# Reading a Minibinder Interface, One Change at a Time

The target is the PTS fructose transporter subunit IIB from Bacillota.

Target sequence: MMIVAVTGCMMGIAHSHMAAAALKKIAEGRGFQIAVEVQGGIGISYELKPEDIEKADLVIIASDIKIKKEDRFAGKPVCKVKVAEAVKQPGRVLDKGLELLNKWRKDK

Starting minibinder: SSRAERIALFERLLAEAVEEEERKRRGRREGEERRAAVLALAVFRVIQRYGEEFVDEIVEGFVRYARRRDESEELIEQVAREVYEIFRD

Folding the sequences together gives this model.
Amino acid sequence: MMIVAVTGCMMGIAHSHMAAAALKKIAEGRGFQIAVEVQGGIGISYELKPEDIEKADLVIIASDIKIKKEDRFAGKPVCKVKVAEAVKQPGRVLDKGLELLNKWRKDK
Amino acid sequence: SSRAERIALFERLLAEAVEEEERKRRGRREGEERRAAVLALAVFRVIQRYGEEFVDEIVEGFVRYARRRDESEELIEQVAREVYEIFRD
């Protein structure tokens, strides 16, 4: 399973990085592949590769702002959460995303 | 243990956590955003290990560590503020 995620925060550079680290740790601890992009005041860091986006089964957007380039995820199941939830409860965020993915697959 | 002993412990743990975060980023280009991220991730790792109820003491340990490393006061205040924005409510 391949997950892609974007974290973003307008004022707090550290917030989006903490969220990215938390999501990466929980997903890898559960045996998933994950790539995480961080969007902040100076632009995009660790920008997701197009091939990873294409392979992605699930998109997690953990952001307090409207992220850039969201149209890259068209046609994918997208789970949106706040940055603080991803930092403090990354396991719950991943559970929400997996449940959304399961429902999305059943509707096909 | 006393508050002073816990703060001293957290200062030592912050030194270890910063080293680990720096190691993960070796060879990457540097900037002020990267330094703030490294320091905040180190604080976050200690909070994850010991619990949010210790956030004030962990941040005090961080401040002591960062001052001994001659980090700018502006950066120290930024990192502390961002940590509190998540964990102090």

Every structure and every outcome below is computed, coming from a model's own judgement of its predicted interfaces, and nothing here was measured in a laboratory.

## 1. E33W and A37H

Both changes fall on the binder's helix 2, and together they put the design far behind the starting design in the prediction. Neither was kept. In the starting design, E33 lay against the target's I13 and I42, while A37 sat against H17. With W33 and H37 in place, the model no longer settled on a reliable position for either residue. Both new side chains are much larger than an alanine, so crowding is a plausible cause, but the pair was tested together and the blame can't be divided.

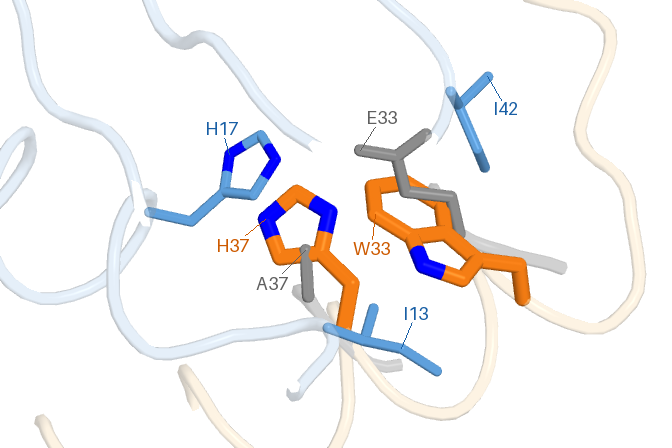
Close-up of E33W and A37H near the target's I13, H17 and I42, with the old side chains in gray, the new ones in orange and the target's residues in blue. Here and below, any dashes link polar atoms that lie close in one sampled model; the text counts only contacts that most of the models share.

## 2. R28L and L41V

R28L is in the loop before helix 2, and L41V is in the helix itself. This design came out ahead in the prediction, so both changes were carried forward. R28 had made only slight contact with the target's Y46, whereas L28 rested firmly against it. At position 41, leucine had touched H17 and M18; the smaller valine kept both and added A21. The likely reason is that two greasy side chains suited the nonpolar and aromatic surface they met, though the test doesn't show which change mattered more.

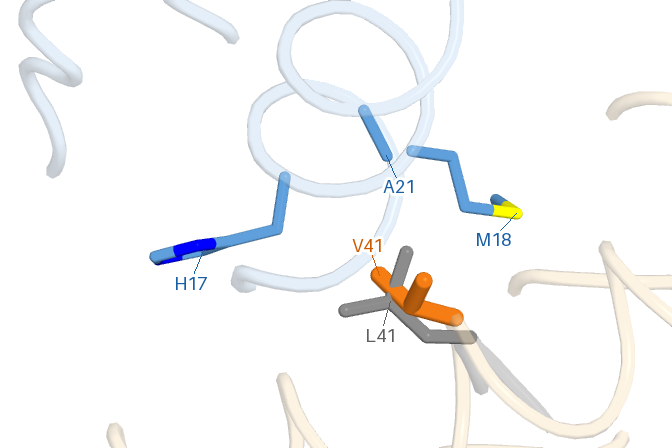
Close-up of L41V beside the target's H17, M18 and A21.

## 3. R25L

Position 25 is on the binder's helix 1. Changing its arginine to leucine left the design level with the running best, which stayed as it was. R25 had hydrogen-bonded to the target's Y46; L25 packed against the same tyrosine instead. Nearby, L28 gained contact with H17, while V41 lost its contact with A21. A tyrosine offers both a polar group and a ring, so one kind of contact may simply have replaced the other at little predicted cost.

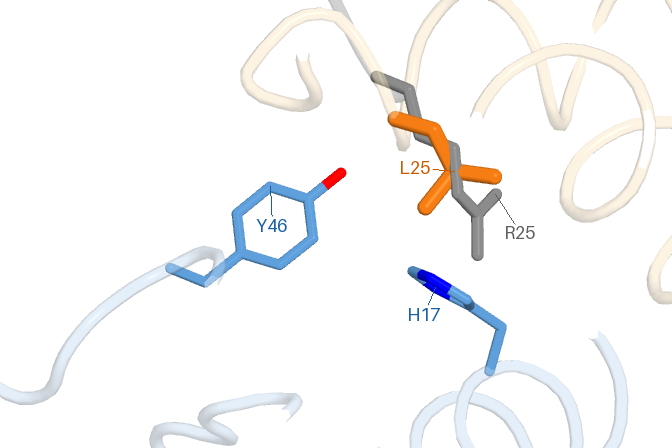
Close-up of R25L near the target's H17 and Y46.

## 4. A36V

This single change on helix 2 put the design ahead in the prediction, and V36 joined the running best. A36 had made no lasting contact with the target. V36 packed against I13 and A14, two nonpolar residues. The inference is straightforward: a modest amount of extra greasy surface filled space that alanine had left unused.

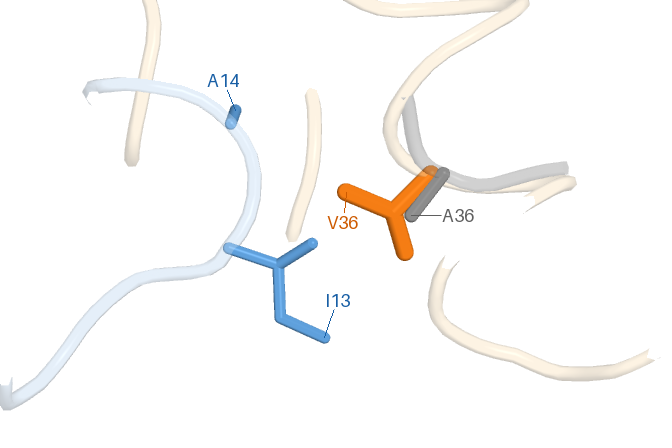
Close-up of A36V facing the target's I13 and A14.

## 5. V36W

At the same position, valine was next replaced by tryptophan. The design fell far behind in the prediction, and V36 stayed. W36 still touched I13 but lost A14. The disturbance reached its neighbours too: E33 lost I13, V41 lost M18 and R45 lost A21. E82, on helix 4, gained contacts with H15, including a hydrogen bond from its side chain to the H15 backbone, but these didn't rescue the design. Tryptophan was probably too bulky for a spot that valine filled well.

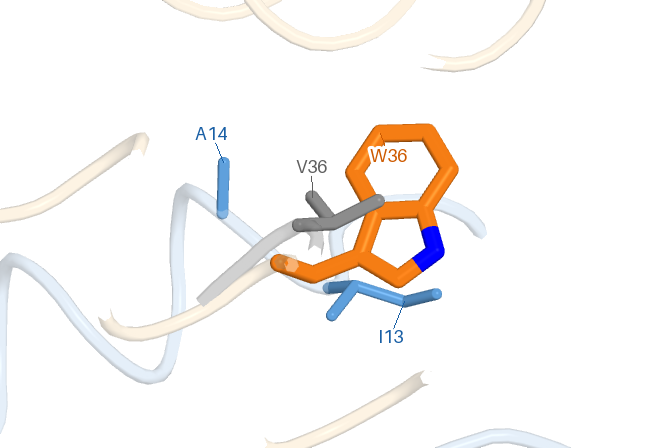
Close-up of V36W facing the target's I13 and A14.

## 6. R29V, A37H and F44I

R29V lies in the loop before helix 2, and the other two changes lie on that helix. The combination landed far behind the running best in the prediction, and all three were dropped. Beforehand, R29 had no lasting target contact, A37 rested on H17, and F44 reached M18, A22 and V87. Afterward, the model placed none of the three new side chains reliably. With three changes at once and no dependable contacts to read, the cause can't be assigned to any one of them.

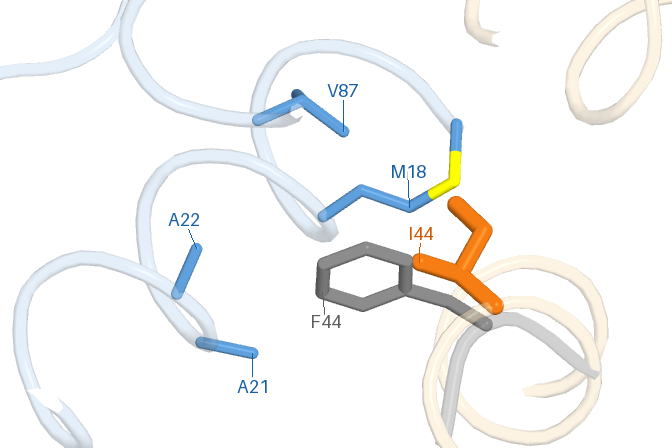
Close-up of F44I near the target's M18, A21, A22 and V87, with the variant laid onto the earlier design's pose.

## 7. L28Q, V41Y and Q48Y

These changes touched the loop before helix 2 and two places along the helix. In the prediction the design again came out far behind, so L28, V41 and Q48 remained. L28 had made light contact with H17, S45 and Y46; V41 had packed against H17 and M18; Q48 had only brushed K25. None of the replacements was placed with confidence. One possible factor is that two tyrosines added considerable bulk to helix 2 while glutamine removed a greasy contact, but the three effects can't be separated.

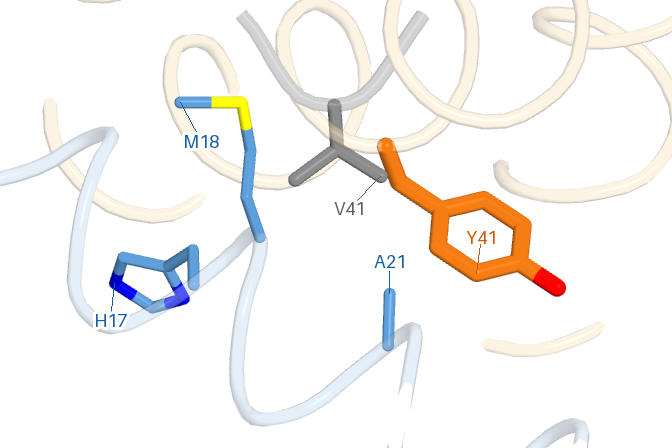
Close-up of V41Y near the target's H17, M18 and A21.

## 8. F87E

F87 sits on helix 4, near the end of the binder. Replacing it with glutamate sent the design far behind in the prediction, and F87 was retained. The phenylalanine had packed against V87 and K88 of the target. E87 kept only a hydrogen bond from its own backbone to K88. Elsewhere, the salt bridge between E52 and K88 disappeared, as did the E85 hydrogen bond to H15 and the R45 contact with A21, while I86 gained M18. An acid might seem a natural partner for a lysine, but here it probably couldn't make up for the lost ring.

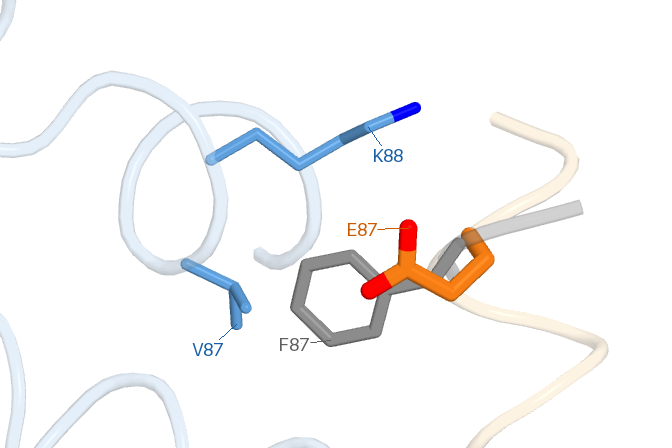
Close-up of F87E near the target's V87 and K88.

## 9. R29P

This change, in the loop before helix 2, left the design about level with the running best, which kept R29. Neither the arginine nor the proline made lasting contact with the target. That fits the outcome: a residue that isn't touching the target has little direct say in the predicted interface.

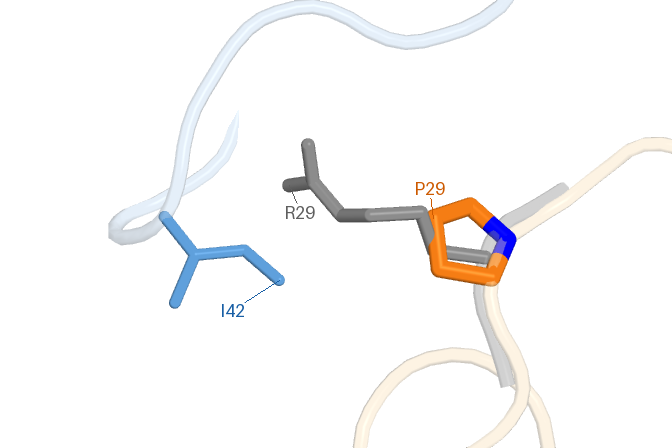
Close-up of R29P, with the target's I42 shown.

## 10. E32L and F87L

E32L is on helix 2 and F87L on helix 4. Together they dropped the design far behind in the prediction, and neither was adopted. Position 32 had no lasting contact before or after. F87 had packed against V87 and K88, but L87 kept only a backbone hydrogen bond to K88. Contacts on helix 2 thinned as well: A40 lost A14, F44 lost A22 and R45 lost A21. I86 gained M18, and D89 gained a backbone hydrogen bond to K88. Leucine is greasy but has no aromatic ring, which may be why it didn't replace phenylalanine, although E32L could have contributed.

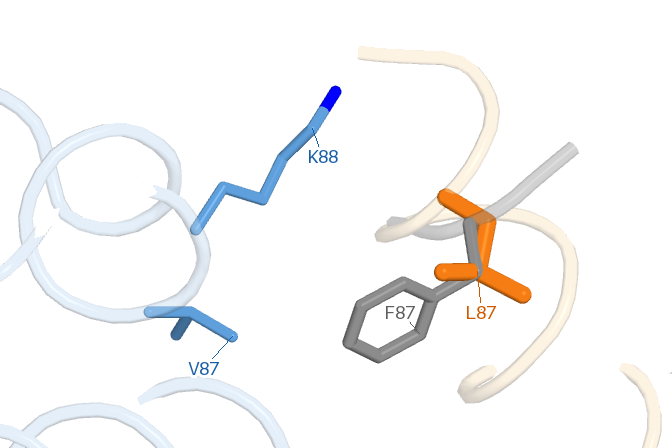
Close-up of F87L near the target's V87 and K88.

## 11. F44L

Here F44, on helix 2, became leucine with no other change. The design came out ahead in the prediction, and L44 was carried forward. At first sight the contacts argue otherwise, since F44 had packed against M18, A22 and V87 and L44 kept only M18. But the surroundings gained: E33 reached H17, A40 reached M18 and R45 reached K25. The smaller side chain may have let neighbouring residues sit closer to the target.

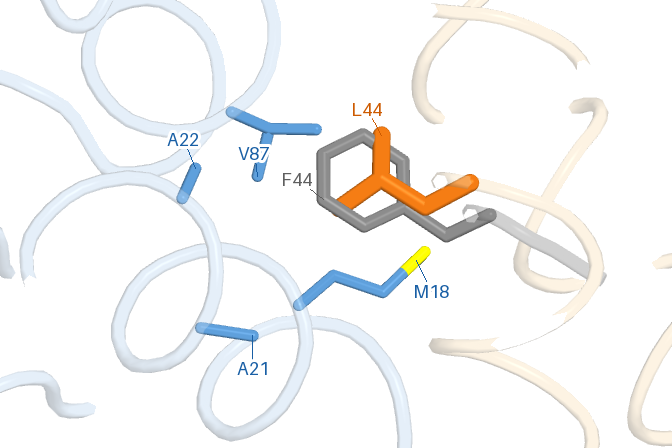
Close-up of F44L near the target's M18, A21, A22 and V87.

## 12. Q48W

Q48 lies further along helix 2. With tryptophan there, the design was level with the running best, and Q48 stayed. Glutamine had only grazed A22 and K25, whereas W48 packed against A21, A22 and K25. In exchange, R45 lost its own contact with K25, a residue of the same charge. The new contact may have been offset by the lost one, and greater contact at one residue did not mean a better predicted interface.

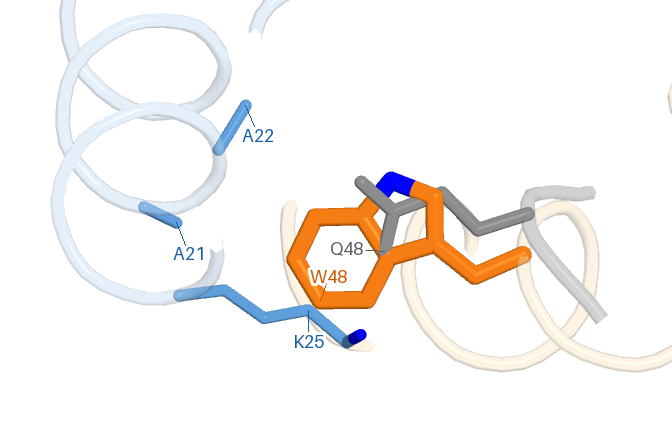
Close-up of Q48W near the target's A21, A22 and K25.

## 13. V36H and E85K

One change is on helix 2, the other on helix 4. This design came out behind in the prediction, and both original residues were kept. V36 had packed against I13 and A14, but H36 held only I13. E85 had hydrogen-bonded to H15 and packed against it; K85 packed against M11 and H15 without that bond. Also lost were E33's contact with H17, I86's contact with A84 and the hydrogen bond from E82's side chain to the H15 backbone. A polar ring at 36 and a reversed charge at 85 both look unfavorable, but their shares are unknown.

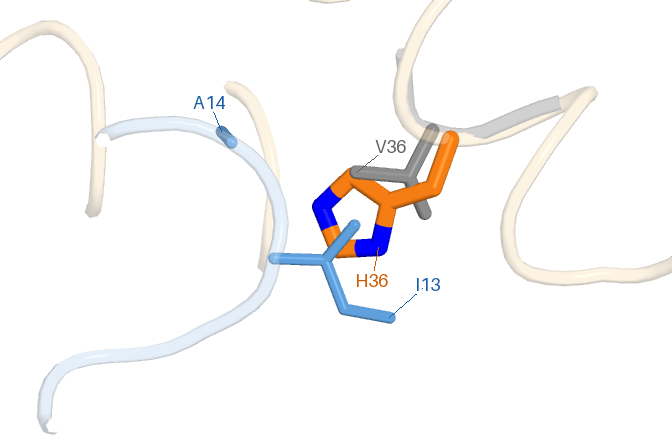
Close-up of V36H near the target's I13 and A14.

## 14. R45Y

On helix 2, R45 was exchanged for tyrosine. The prediction put the design level with the running best, so R45 remained. The arginine had packed against K25 even though both carry positive charge. Y45 removed that clash of charges and touched both A21 and K25. R25 gained a hydrogen bond to Y46 and Q48 gained one to K25, but E33 lost H17. Relief from like charges may have been balanced by losses nearby.

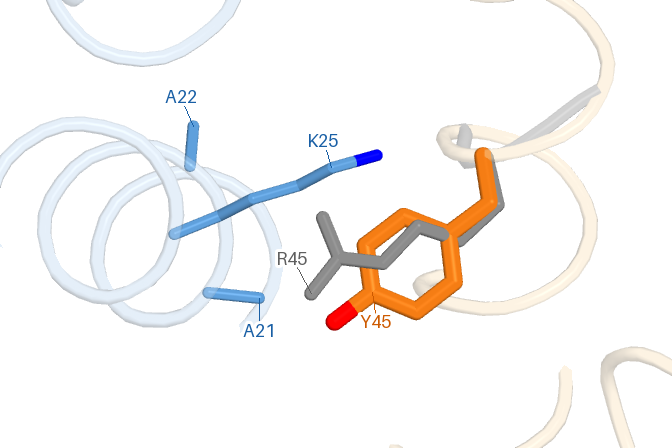
Close-up of R45Y near the target's A21, A22 and K25.

## 15. E30D, G31P and F87Y

The first two changes lie where the loop meets helix 2, and the third is on helix 4. The design came out ahead in the prediction, and all three changes were carried forward. Positions 30 and 31 had no lasting target contact before or after. Y87 packed against V87 and K88, just as F87 had. The contacts therefore don't explain the gain. They show only that tyrosine, which keeps the aromatic ring, preserved the contacts at position 87.

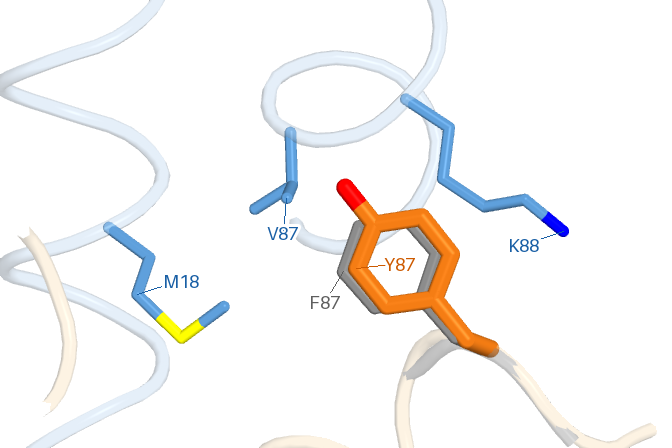
Close-up of F87Y near the target's M18, V87 and K88.

## 16. L28Y

Leucine at position 28, in the loop before helix 2, was replaced by tyrosine. This design came out behind in the prediction, and L28 stayed. On paper, Y28 did more: L28 had packed against Y46 alone, while Y28 touched H17, S45 and Y46 and hydrogen-bonded to S45. However, E33 lost its own hydrogen bond to S45. The larger, more polar side chain may have taken over a partner that E33 already served.

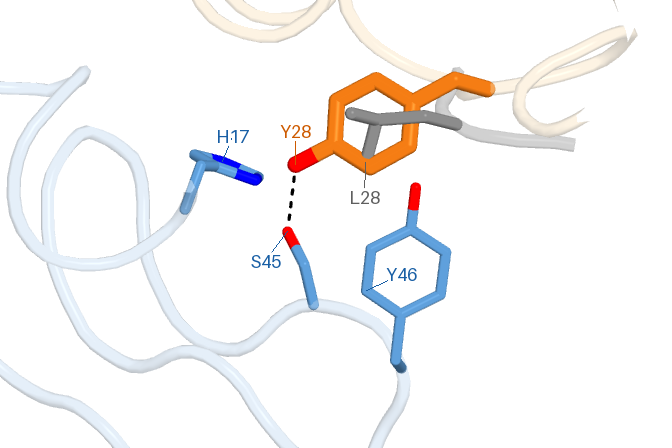
Close-up of L28Y near the target's H17, S45 and Y46.

## 17. A37H and R45L

Both changes are on helix 2, and the design finished far behind the running best in the prediction, which kept A37 and R45. H37 still packed against H17 and added a hydrogen bond to it. R45 had packed against A21 and K25, but L45 only skimmed K25. The shorter leucine evidently reached less of the target, though that loss alone may not account for so large a drop, and the two changes weren't tested apart.

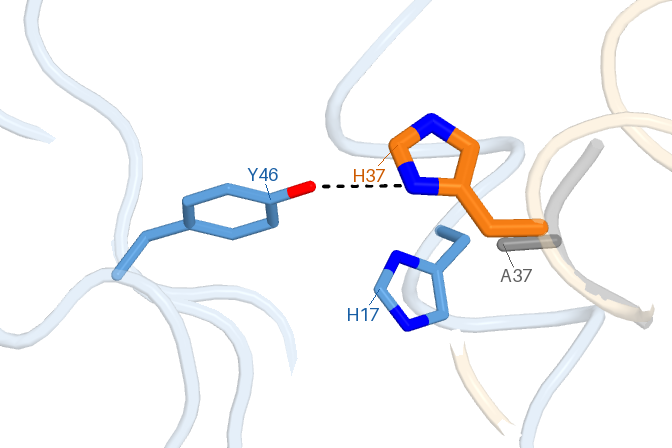
Close-up of A37H near the target's H17 and Y46.

## The overall best design

The best design is the one from trial 15, carrying R28L, E30D, G31P, A36V, L41V, F44L and F87Y. It came out far ahead of the starting design in the prediction, with a confidently modelled interface. Whether it binds in reality is unknown.

Final design: SSRAERIALFERLLAEAVEEEERKRRGLRDPEERRVAVLAVAVLRVIQRYGEEFVDEIVEGFVRYARRRDESEELIEQVAREVYEIYRD

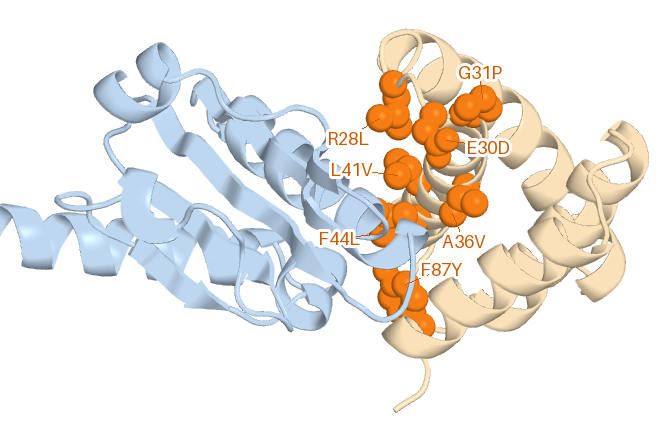
The whole final complex, with the target in pale blue, the binder in pale orange and the side chains that differ from the start shown as orange spheres.

## What this target wants from a binder

The predictions favor a binder that lays helix 2 along the target's I13, A14, H17, M18 and A21, with helix 4 covering H15, V87 and K88.

Along helix 2, small to medium greasy side chains did best. Valine at 36 beat both alanine and tryptophan in single changes, and histidine there lost alongside E85K. Valine at 41 and leucine at 44 also belong to the best design, though only the leucine was tested alone. A37 is best left small for now: histidine there appeared in three losing designs, always with other changes. In the loop, leucine at 28 suits Y46, and tyrosine did worse despite touching more.

On helix 4, position 87 calls for an aromatic ring. Phenylalanine and tyrosine both packed against V87 and K88, while glutamate lost heavily alone and leucine lost heavily beside E32L. Acids are useful elsewhere: in the final model, E33 hydrogen-bonds to H17 and S45, E52 pairs with K88, and E82 and E85 bond around H15. Their value is inferred mostly from these contacts, since E33 and E85 were changed only in combinations and E52 and E82 never were.

Positions 25, 45 and 48 tolerated some single changes without gain. The main things to avoid are oversized side chains in the middle of helix 2, loss of the ring at 87, and the assumption that more contacts at one residue mean a better predicted interface.